# Study Guide: A Minibinder for the Chaperone SicP

What does a binder need when its target offers a greasy strand with acidic residues around it? The site on SicP, a chaperone from Shewanella, poses this problem. Leucines and an isoleucine form an oily surface that rewards close-fitting nonpolar side chains. The strand's backbone also offers hydrogen bonds, which a strand of the binder can meet. Around this lie glutamates and an aspartate, where charge matters. A binder has to satisfy all three demands at once, and a side chain that serves one may disturb another.

The starting binder is a 92-residue minibinder that lays a helix (helix 3) and a strand (strand 3) over this site. Each variant below is judged against the parent sequence, meaning the best design so far. Both the structures and the effects are computed by a prediction model, and no experiment has confirmed them.

Target sequence (SicP): MESSKLLANLGQSLGLPLHFDTNKQCLLLMDESLIISIRRKETYWLLYCLLGEINTDISSPLWEWYSATNLFLIENQLGGLCYEKKTNTLFYIHSVDTPNTDEFIFNAFETIVDTYDGLLLKIKDTNLITPPINNR

Starting binder sequence: MRRLVEMALRSLREDEDPEARELASTRYMINIVEAIVSYPLRMGILSEDAEDVSADVKEQDNGSLRVTIRFGGEATVFFVIPREEFERARAQ

Here is the predicted structure of the unmutated complex.
Amino acid sequence: MESSKLLANLGQSLGLPLHFDTNKQCLLLMDESLIISIRRKETYWLLYCLLGEINTDISSPLWEWYSATNLFLIENQLGGLCYEKKTNTLFYIHSVDTPNTDEFIFNAFETIVDTYDGLLLKIKDTNLITPPINNR
Amino acid sequence: MRRLVEMALRSLREDEDPEARELASTRYMINIVEAIVSYPLRMGILSEDAEDVSADVKEQDNGSLRVTIRFGGEATVFFVIPREEFERARAQ
């Protein structure tokens, strides 16, 4: 199934008219706090999930959390954390193979969103990262 | 970033739908718009000089509010605000 149709079908399940923009990307906000960019590739999507900006220079507690969390994510095939120095920003990144059914895509997307939400909850306890949205 | 946030909020304040106009004045919506402007800027997808920033709100059949924010041809952001959250935000 074509990637744009898969995205439109996902959007229908979310109540949103999702489409890729001219940069092959779709930005959305889930659950009022989860900022996700879906970037289209030839046979997969990359989902970039914003965790936040690091408050200070990378410190030992942040590095320890980052490393342990990445080990967990890798072992469970849940993607990984990425730090982008240029923007001092931490992302959660995962991919979804697009030659698949709508059901597979929806389940993969839901798993990514759940993982992302769980990571944000854990980050809140650290006070080492400023989350992107400061709602209740 | 401040200009882009104001352009998006102004578009909502000029909407024909009074709920869109009310939403635009809430701290809830201001915080969301600030966050979703900063992300495309950080990613290099959106420039500070972006033009034709617009936003619209459409009530869905279940009472929730669908929001679309367009940054010209550079980025589009989609999200849904549950009716309950809108009611809570307007009470503040």

## 1. F79W

Q: Residue 79 of the binder sits on strand 3. Tighter or looser predicted binding after the edit F79W?

A: Looser, by prediction, so the parent sequence stands. Phe79 rests against the target's Leu29. With tryptophan, the model settles on no reliable placement for the side chain. Both residues are aromatic, but tryptophan is bulkier, so the likely problem is room beside Leu29.

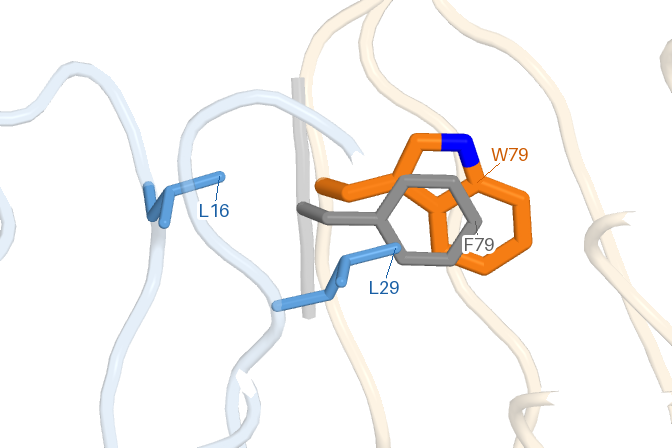
Close-up of F79W, with the old side chain gray, the new one orange, and the target's Leu16 and Leu29 blue. These views use one predicted model apiece and draw its polar contacts as dashes; the description keeps to bonds found in a majority of the models.

## 2. R88G

Q: Residue 88 is on helix 4 of the binder. Is the R88G variant predicted to strengthen or weaken binding to the target?

A: Predicted to weaken it, and the edit is dropped. Arg88 has no steady contact with the target, and Gly88 is not placed with confidence, so the contacts do not explain the loss. Glycine tends to loosen helices, which may play a part.

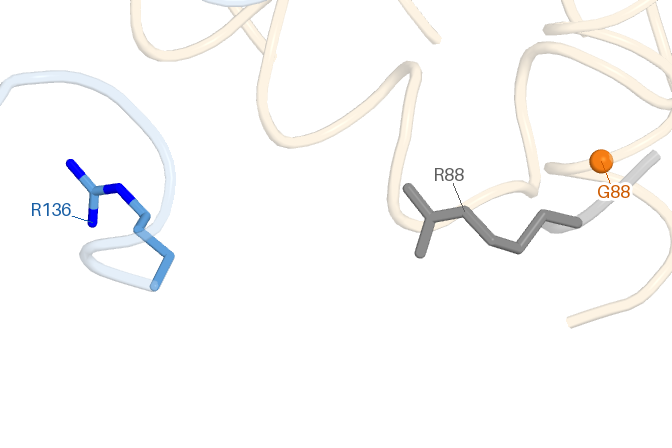
Close-up of R88G, with the target's Arg136.

## 3. E85R

Q: Residue 85 is also on helix 4. Does E85R make this binder a better predicted binder?

A: Yes, by prediction it does, and Arg85 joins the parent sequence. The old Glu85 lies against the target's Glu32, putting two negative charges side by side. Arg85 stays against Glu32 but forms a salt bridge with it. Elsewhere, the binder's Tyr39 loses a hydrogen bond to the backbone of the target's Tyr48. Swapping repulsion for attraction probably outweighs that loss.

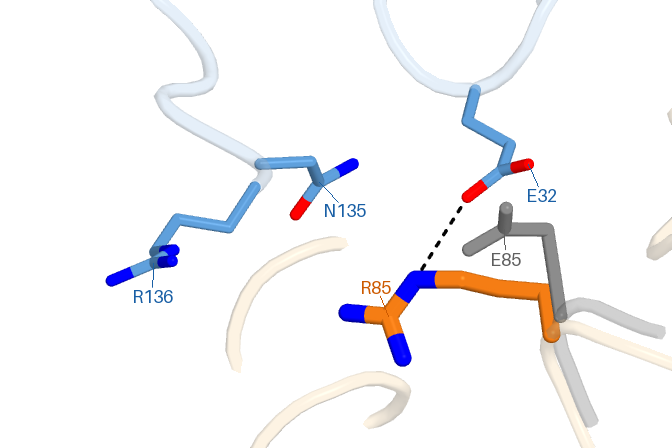
Close-up of E85R, with the target's Glu32, Asn135 and Arg136.

## 4. E74K

Q: Residue 74 is on strand 3. Quick q: does E74K make the binder bind the target better, as predicted?

A: No, it is predicted to bind worse, and glutamate stays. The backbone of residue 74 keeps its hydrogen bond to the target's Asn23 in both versions. The new lysine finds no acidic partner, and the binder's Ile32 no longer touches the target's Leu29. That lost nonpolar contact may account for the drop, though why an edit at 74 should cause it is unclear.

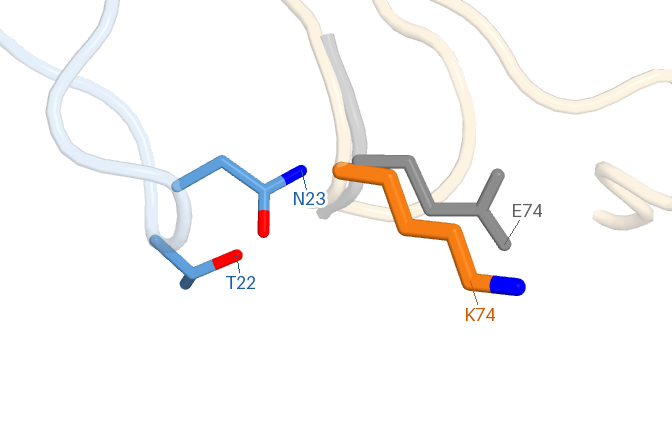
Close-up of E74K, with the target's Thr22 and Asn23.

## 5. T76S

Q: Residue 76 is on strand 3. Does T76S leave the predicted binding affinity of the binder intact?

A: No, predicted affinity drops sharply, and the parent sequence is unchanged. Thr76 pairs backbone to backbone with the target's Leu27. Serine keeps the hydroxyl but lacks threonine's methyl group, and the model no longer places the residue confidently. Threonine generally suits strands better than serine, so a less settled strand is a plausible cause.

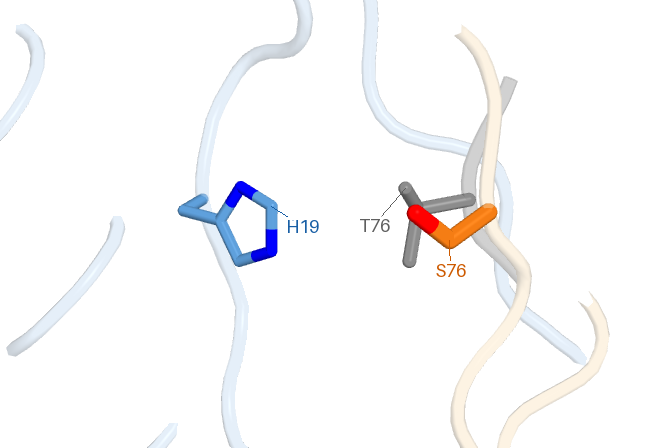
Close-up of T76S, with the target's His19.

## 6. V77M

Q: Residue 77 follows on strand 3. Tighter or looser predicted binding after V77M?

A: Looser, by prediction, and valine is kept. Val77 rests against the target's Leu27. Met77 reaches further, touching Leu27, Leu28 and Leu29, yet three neighbors on the binder lose contacts: Ile32 with Leu29, Pro40 with Leu27, and Phe78 with Leu16. The longer side chain probably crowds them, gaining reach at their expense.

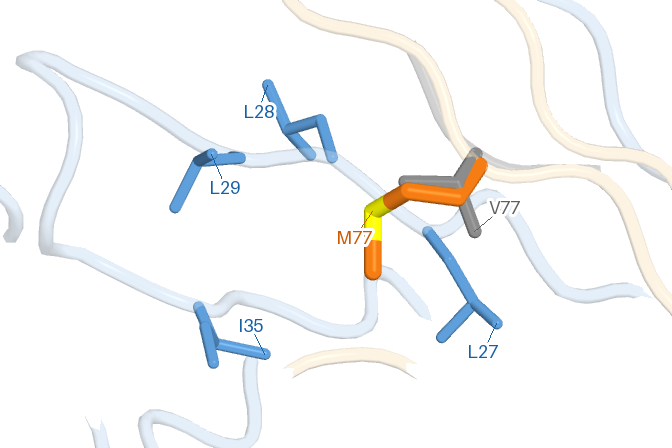
Close-up of V77M, with the target's Leu27, Leu28, Leu29 and Ile35.

## 7. F78Y

Q: Residue 78 is on strand 3. Is the F78Y variant predicted to strengthen or weaken binding to the target?

A: Predicted to strengthen it, so Tyr78 enters the parent sequence. Phe78 nestles among the target's Leu16, Pro17, Leu18, His19 and Cys26, while its backbone pairs with Leu27 and Leu29. Tyr78 keeps all of this except the contact with His19. The aromatic ring is preserved, and the added hydroxyl may suit the polar edge of this pocket, although no new contact shows it here.

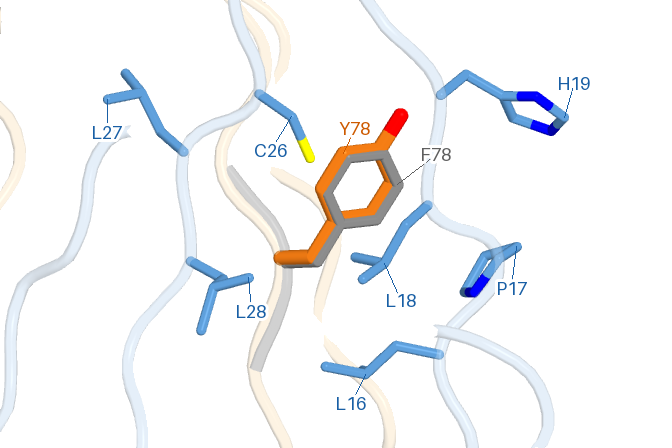
Close-up of F78Y, with the target's Leu16, Pro17, Leu18, His19, Cys26, Leu27 and Leu28.

## 8. G73D

Q: Residue 73 is in the loop just before strand 3. Does G73D make this binder a better predicted binder?

A: No, it's predicted to be no different, and glycine stays. The backbone of Gly73 makes a hydrogen bond to the target's Thr22. Asp73 has only faint contact with Asp21 and Thr22. Since predicted binding holds steady, that one bond probably contributes little by itself.

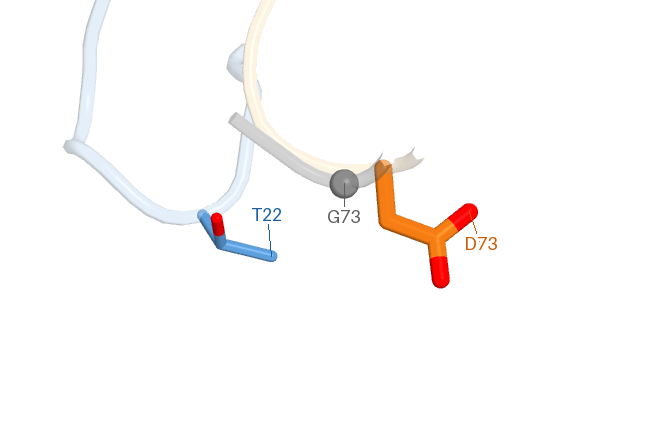
Close-up of G73D, with the target's Thr22.

## 9. D52E and T68I

Q: Two edits arrive together: D52E in a loop and T68I on strand 2. Quick q: does the pair make the binder bind the target better, as predicted?

A: Yes, predicted binding goes up by a large margin, and both edits are carried forward. Residue 52 has no steady target contact before or after. Thr68 has none either, but Ile68 rests against the target's Pro17, a nonpolar match. The binder's Gln60 also gains a side-chain hydrogen bond to the backbone of Gly15. Ile68 has the more visible role, but the edits were never separated, so neither can claim the gain.

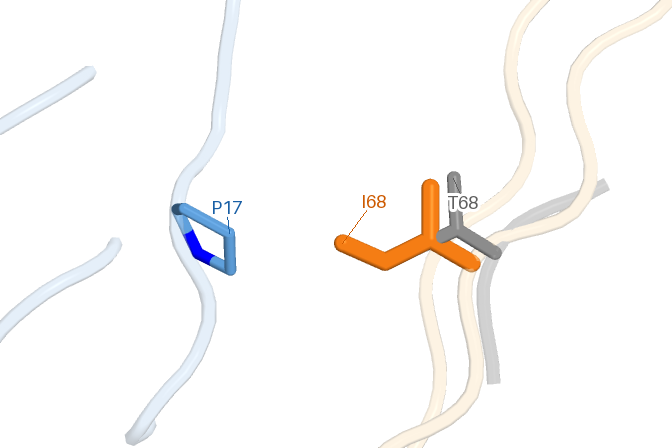
Close-up of T68I, with the target's Pro17.

## 10. G73D again

Q: The parent sequence now carries Glu52 and Ile68. Does G73D leave its predicted binding affinity intact?

A: Yes, predicted affinity is intact, and glycine is again retained. This time Asp73 preserves the backbone hydrogen bonding to the target's Thr22, and its side chain adds no contact. Whether that bonding weakens, as in the earlier test, or persists, as here, the prediction hardly moves. The loop seems tolerant of this edit.

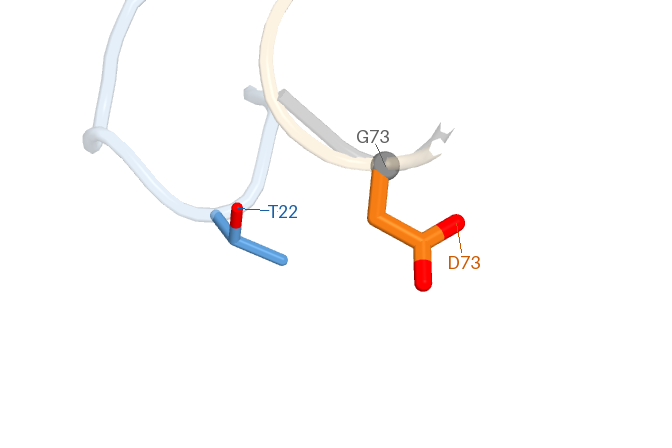
Close-up of G73D in the newer parent sequence, with the target's Thr22.

## 11. I32M

Q: Residue 32 is on helix 3. Tighter or looser predicted binding after I32M?

A: Much looser, by prediction, and isoleucine stays. Ile32 lies against the target's Leu29. Met32 keeps that contact and adds Ile133, while the binder's Ile36 also comes to touch Leu29. On paper the interface gains, so the contacts do not explain the large loss. A longer, more flexible side chain may simply fit less well.

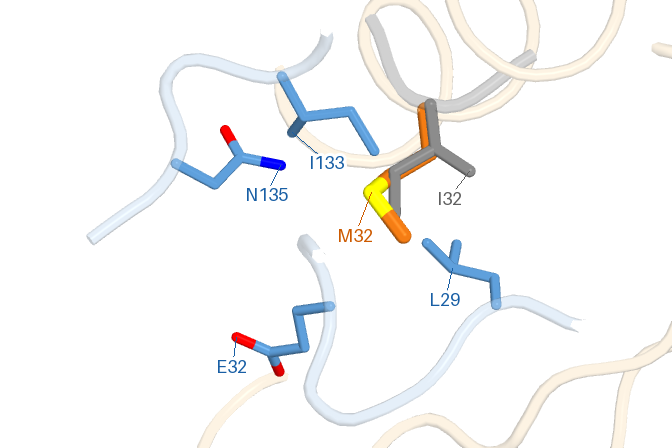
Close-up of I32M, with the target's Leu29, Glu32, Ile133 and Asn135.

## 12. R42K

Q: Residue 42 is on helix 3. Is the R42K variant predicted to strengthen or weaken binding to the target?

A: Neither; predicted binding stays about the same, and arginine remains. Arg42 forms a salt bridge with the target's Glu53, and Lys42 does too. Both side chains are long and positively charged, so the charge is probably what counts here.

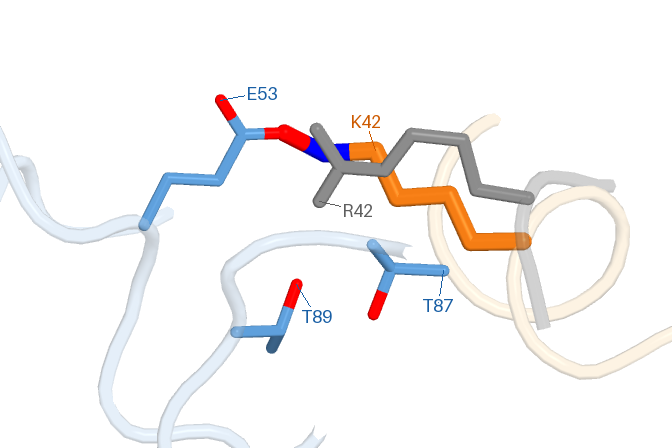
Close-up of R42K, with the target's Glu53, Thr87 and Thr89.

## 13. Y78L

Q: Residue 78, now tyrosine, is edited again. Does Y78L make this binder a better predicted binder?

A: No, a much worse one by prediction, so tyrosine stays. In the current parent sequence, Tyr78 touches Leu16, Pro17, Leu18 and Cys26, its side chain hydrogen-bonds to the backbone of His19, and its own backbone pairs with Leu27 and Leu29. Leu78 keeps only nonpolar contact with Leu27 and Leu29. The whole pose shifts, and Tyr28 loses its hydrogen bond to Glu32. Leucine is greasy but has no aromatic ring, which probably leaves the pocket poorly filled.

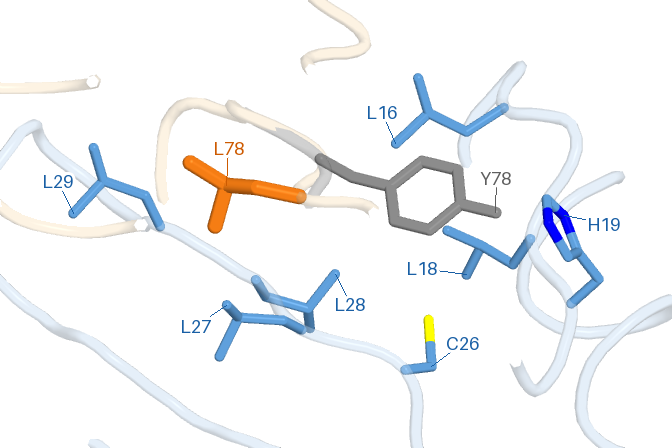
Close-up of Y78L, with the target's Leu16, Leu18, His19, Cys26, Leu27, Leu28 and Leu29.

## 14. P40I

Q: Residue 40 is on helix 3. Quick q: does P40I make the binder bind the target better, as predicted?

A: Yes, predicted binding goes up, and Ile40 joins the parent sequence. Pro40 and Ile40 both rest against the target's Leu27, while the binder's Ile45 loses its contact with Gln25. Isoleucine is the larger nonpolar side chain, so it may cover Leu27 better.

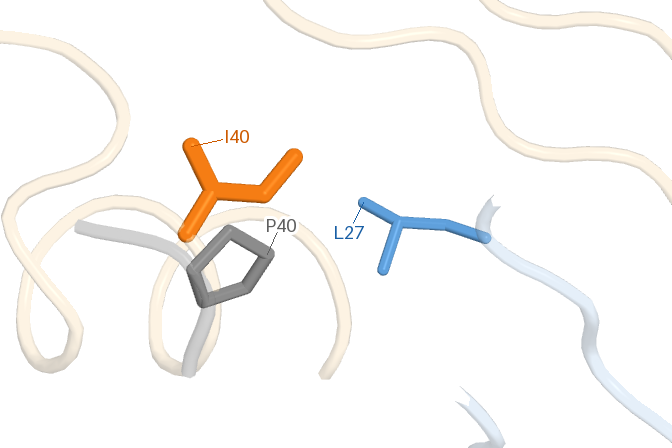
Close-up of P40I, with the target's Leu27.

## 15. A75R

Q: Residue 75 is on strand 3. Does A75R leave the predicted binding affinity of the binder intact?

A: No, predicted affinity drops, and alanine is kept. Ala75 makes only light contact with Asp21 and Leu27. Arg75 forms a salt bridge with Asp21, but backbone pairing is lost on both sides of it: Gly73 with Thr22, and Thr76 with Leu27. The new charge pair probably does not repay those losses.

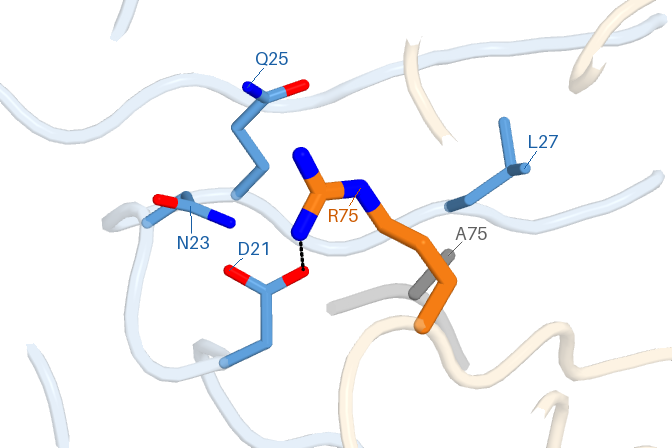
Close-up of A75R, with the target's Asp21, Asn23, Gln25 and Leu27.

## 16. V77T

Q: Residue 77 is edited once more. Tighter or looser predicted binding after V77T?

A: Much looser, by prediction, and valine stays. Val77 touches Leu27, whereas Thr77 turns up against His19 instead. The pose shifts: Ile40 leaves Leu27, and Tyr28 loses its hydrogen bond to Glu32, though Tyr39 gains contacts with Leu27 and Ser37. Threonine is close to valine in size but polar, which probably suits Leu27 poorly.

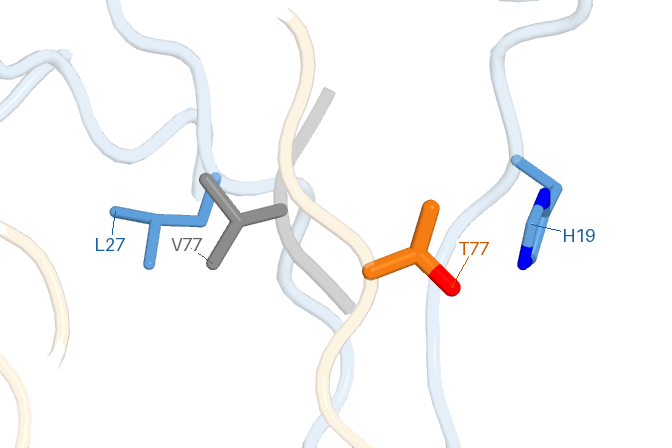
Close-up of V77T, with the target's His19 and Leu27.

## The final design

The best design is therefore the parent sequence after P40I. It carries E85R, F78Y, D52E, T68I and P40I, and its predicted binding is far better than that of the start.

Final binder sequence: MRRLVEMALRSLREDEDPEARELASTRYMINIVEAIVSYILRMGILSEDAEEVSADVKEQDNGSLRVIIRFGGEATVYFVIPRERFERARAQ

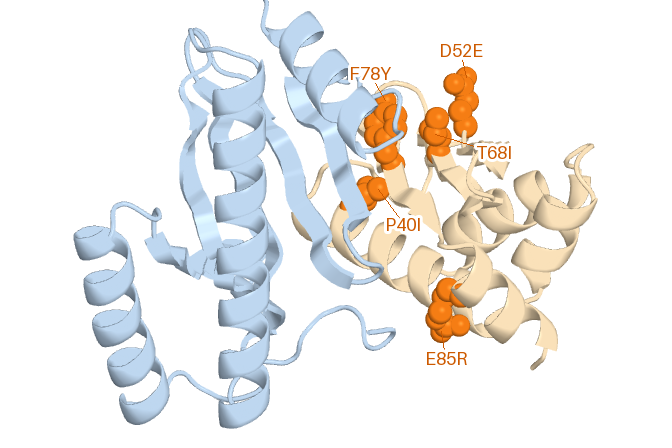
The whole final complex, with the target pale blue, the binder pale orange, and the side chains that differ from the start as orange spheres.

## What this target wants from a binder

The predictions favor a binder whose strand 3 pairs closely with the target's strand around Leu27 and Leu29. Position 78 needs an aromatic side chain: tyrosine does better than phenylalanine, and leucine fails badly. Position 77 wants something both compact and nonpolar, since longer methionine and polar threonine both lose ground. Phenylalanine is favored over tryptophan at 79, and threonine over serine at 76. Alanine at 75 is safer than arginine, even with Asp21 in reach.

On helix 3, isoleucine is favored at 32 and 40, facing Leu29 and Leu27. Positive charge belongs opposite the acids: arginine at 85 for Glu32, and arginine or lysine at 42 for Glu53. Positive charge is no cure-all, though, as lysine at 74 and arginine at 75 show.

Some lessons stay open. Isoleucine at 68 looks useful against Pro17, but it was only tried together with glutamate at 52. Arginine at 88 is preferred over glycine for reasons the contacts do not reveal, and position 73 accepts glycine or aspartate alike. Above all, avoid edits that win one new contact by disturbing the strand pairing or the nonpolar contacts around it.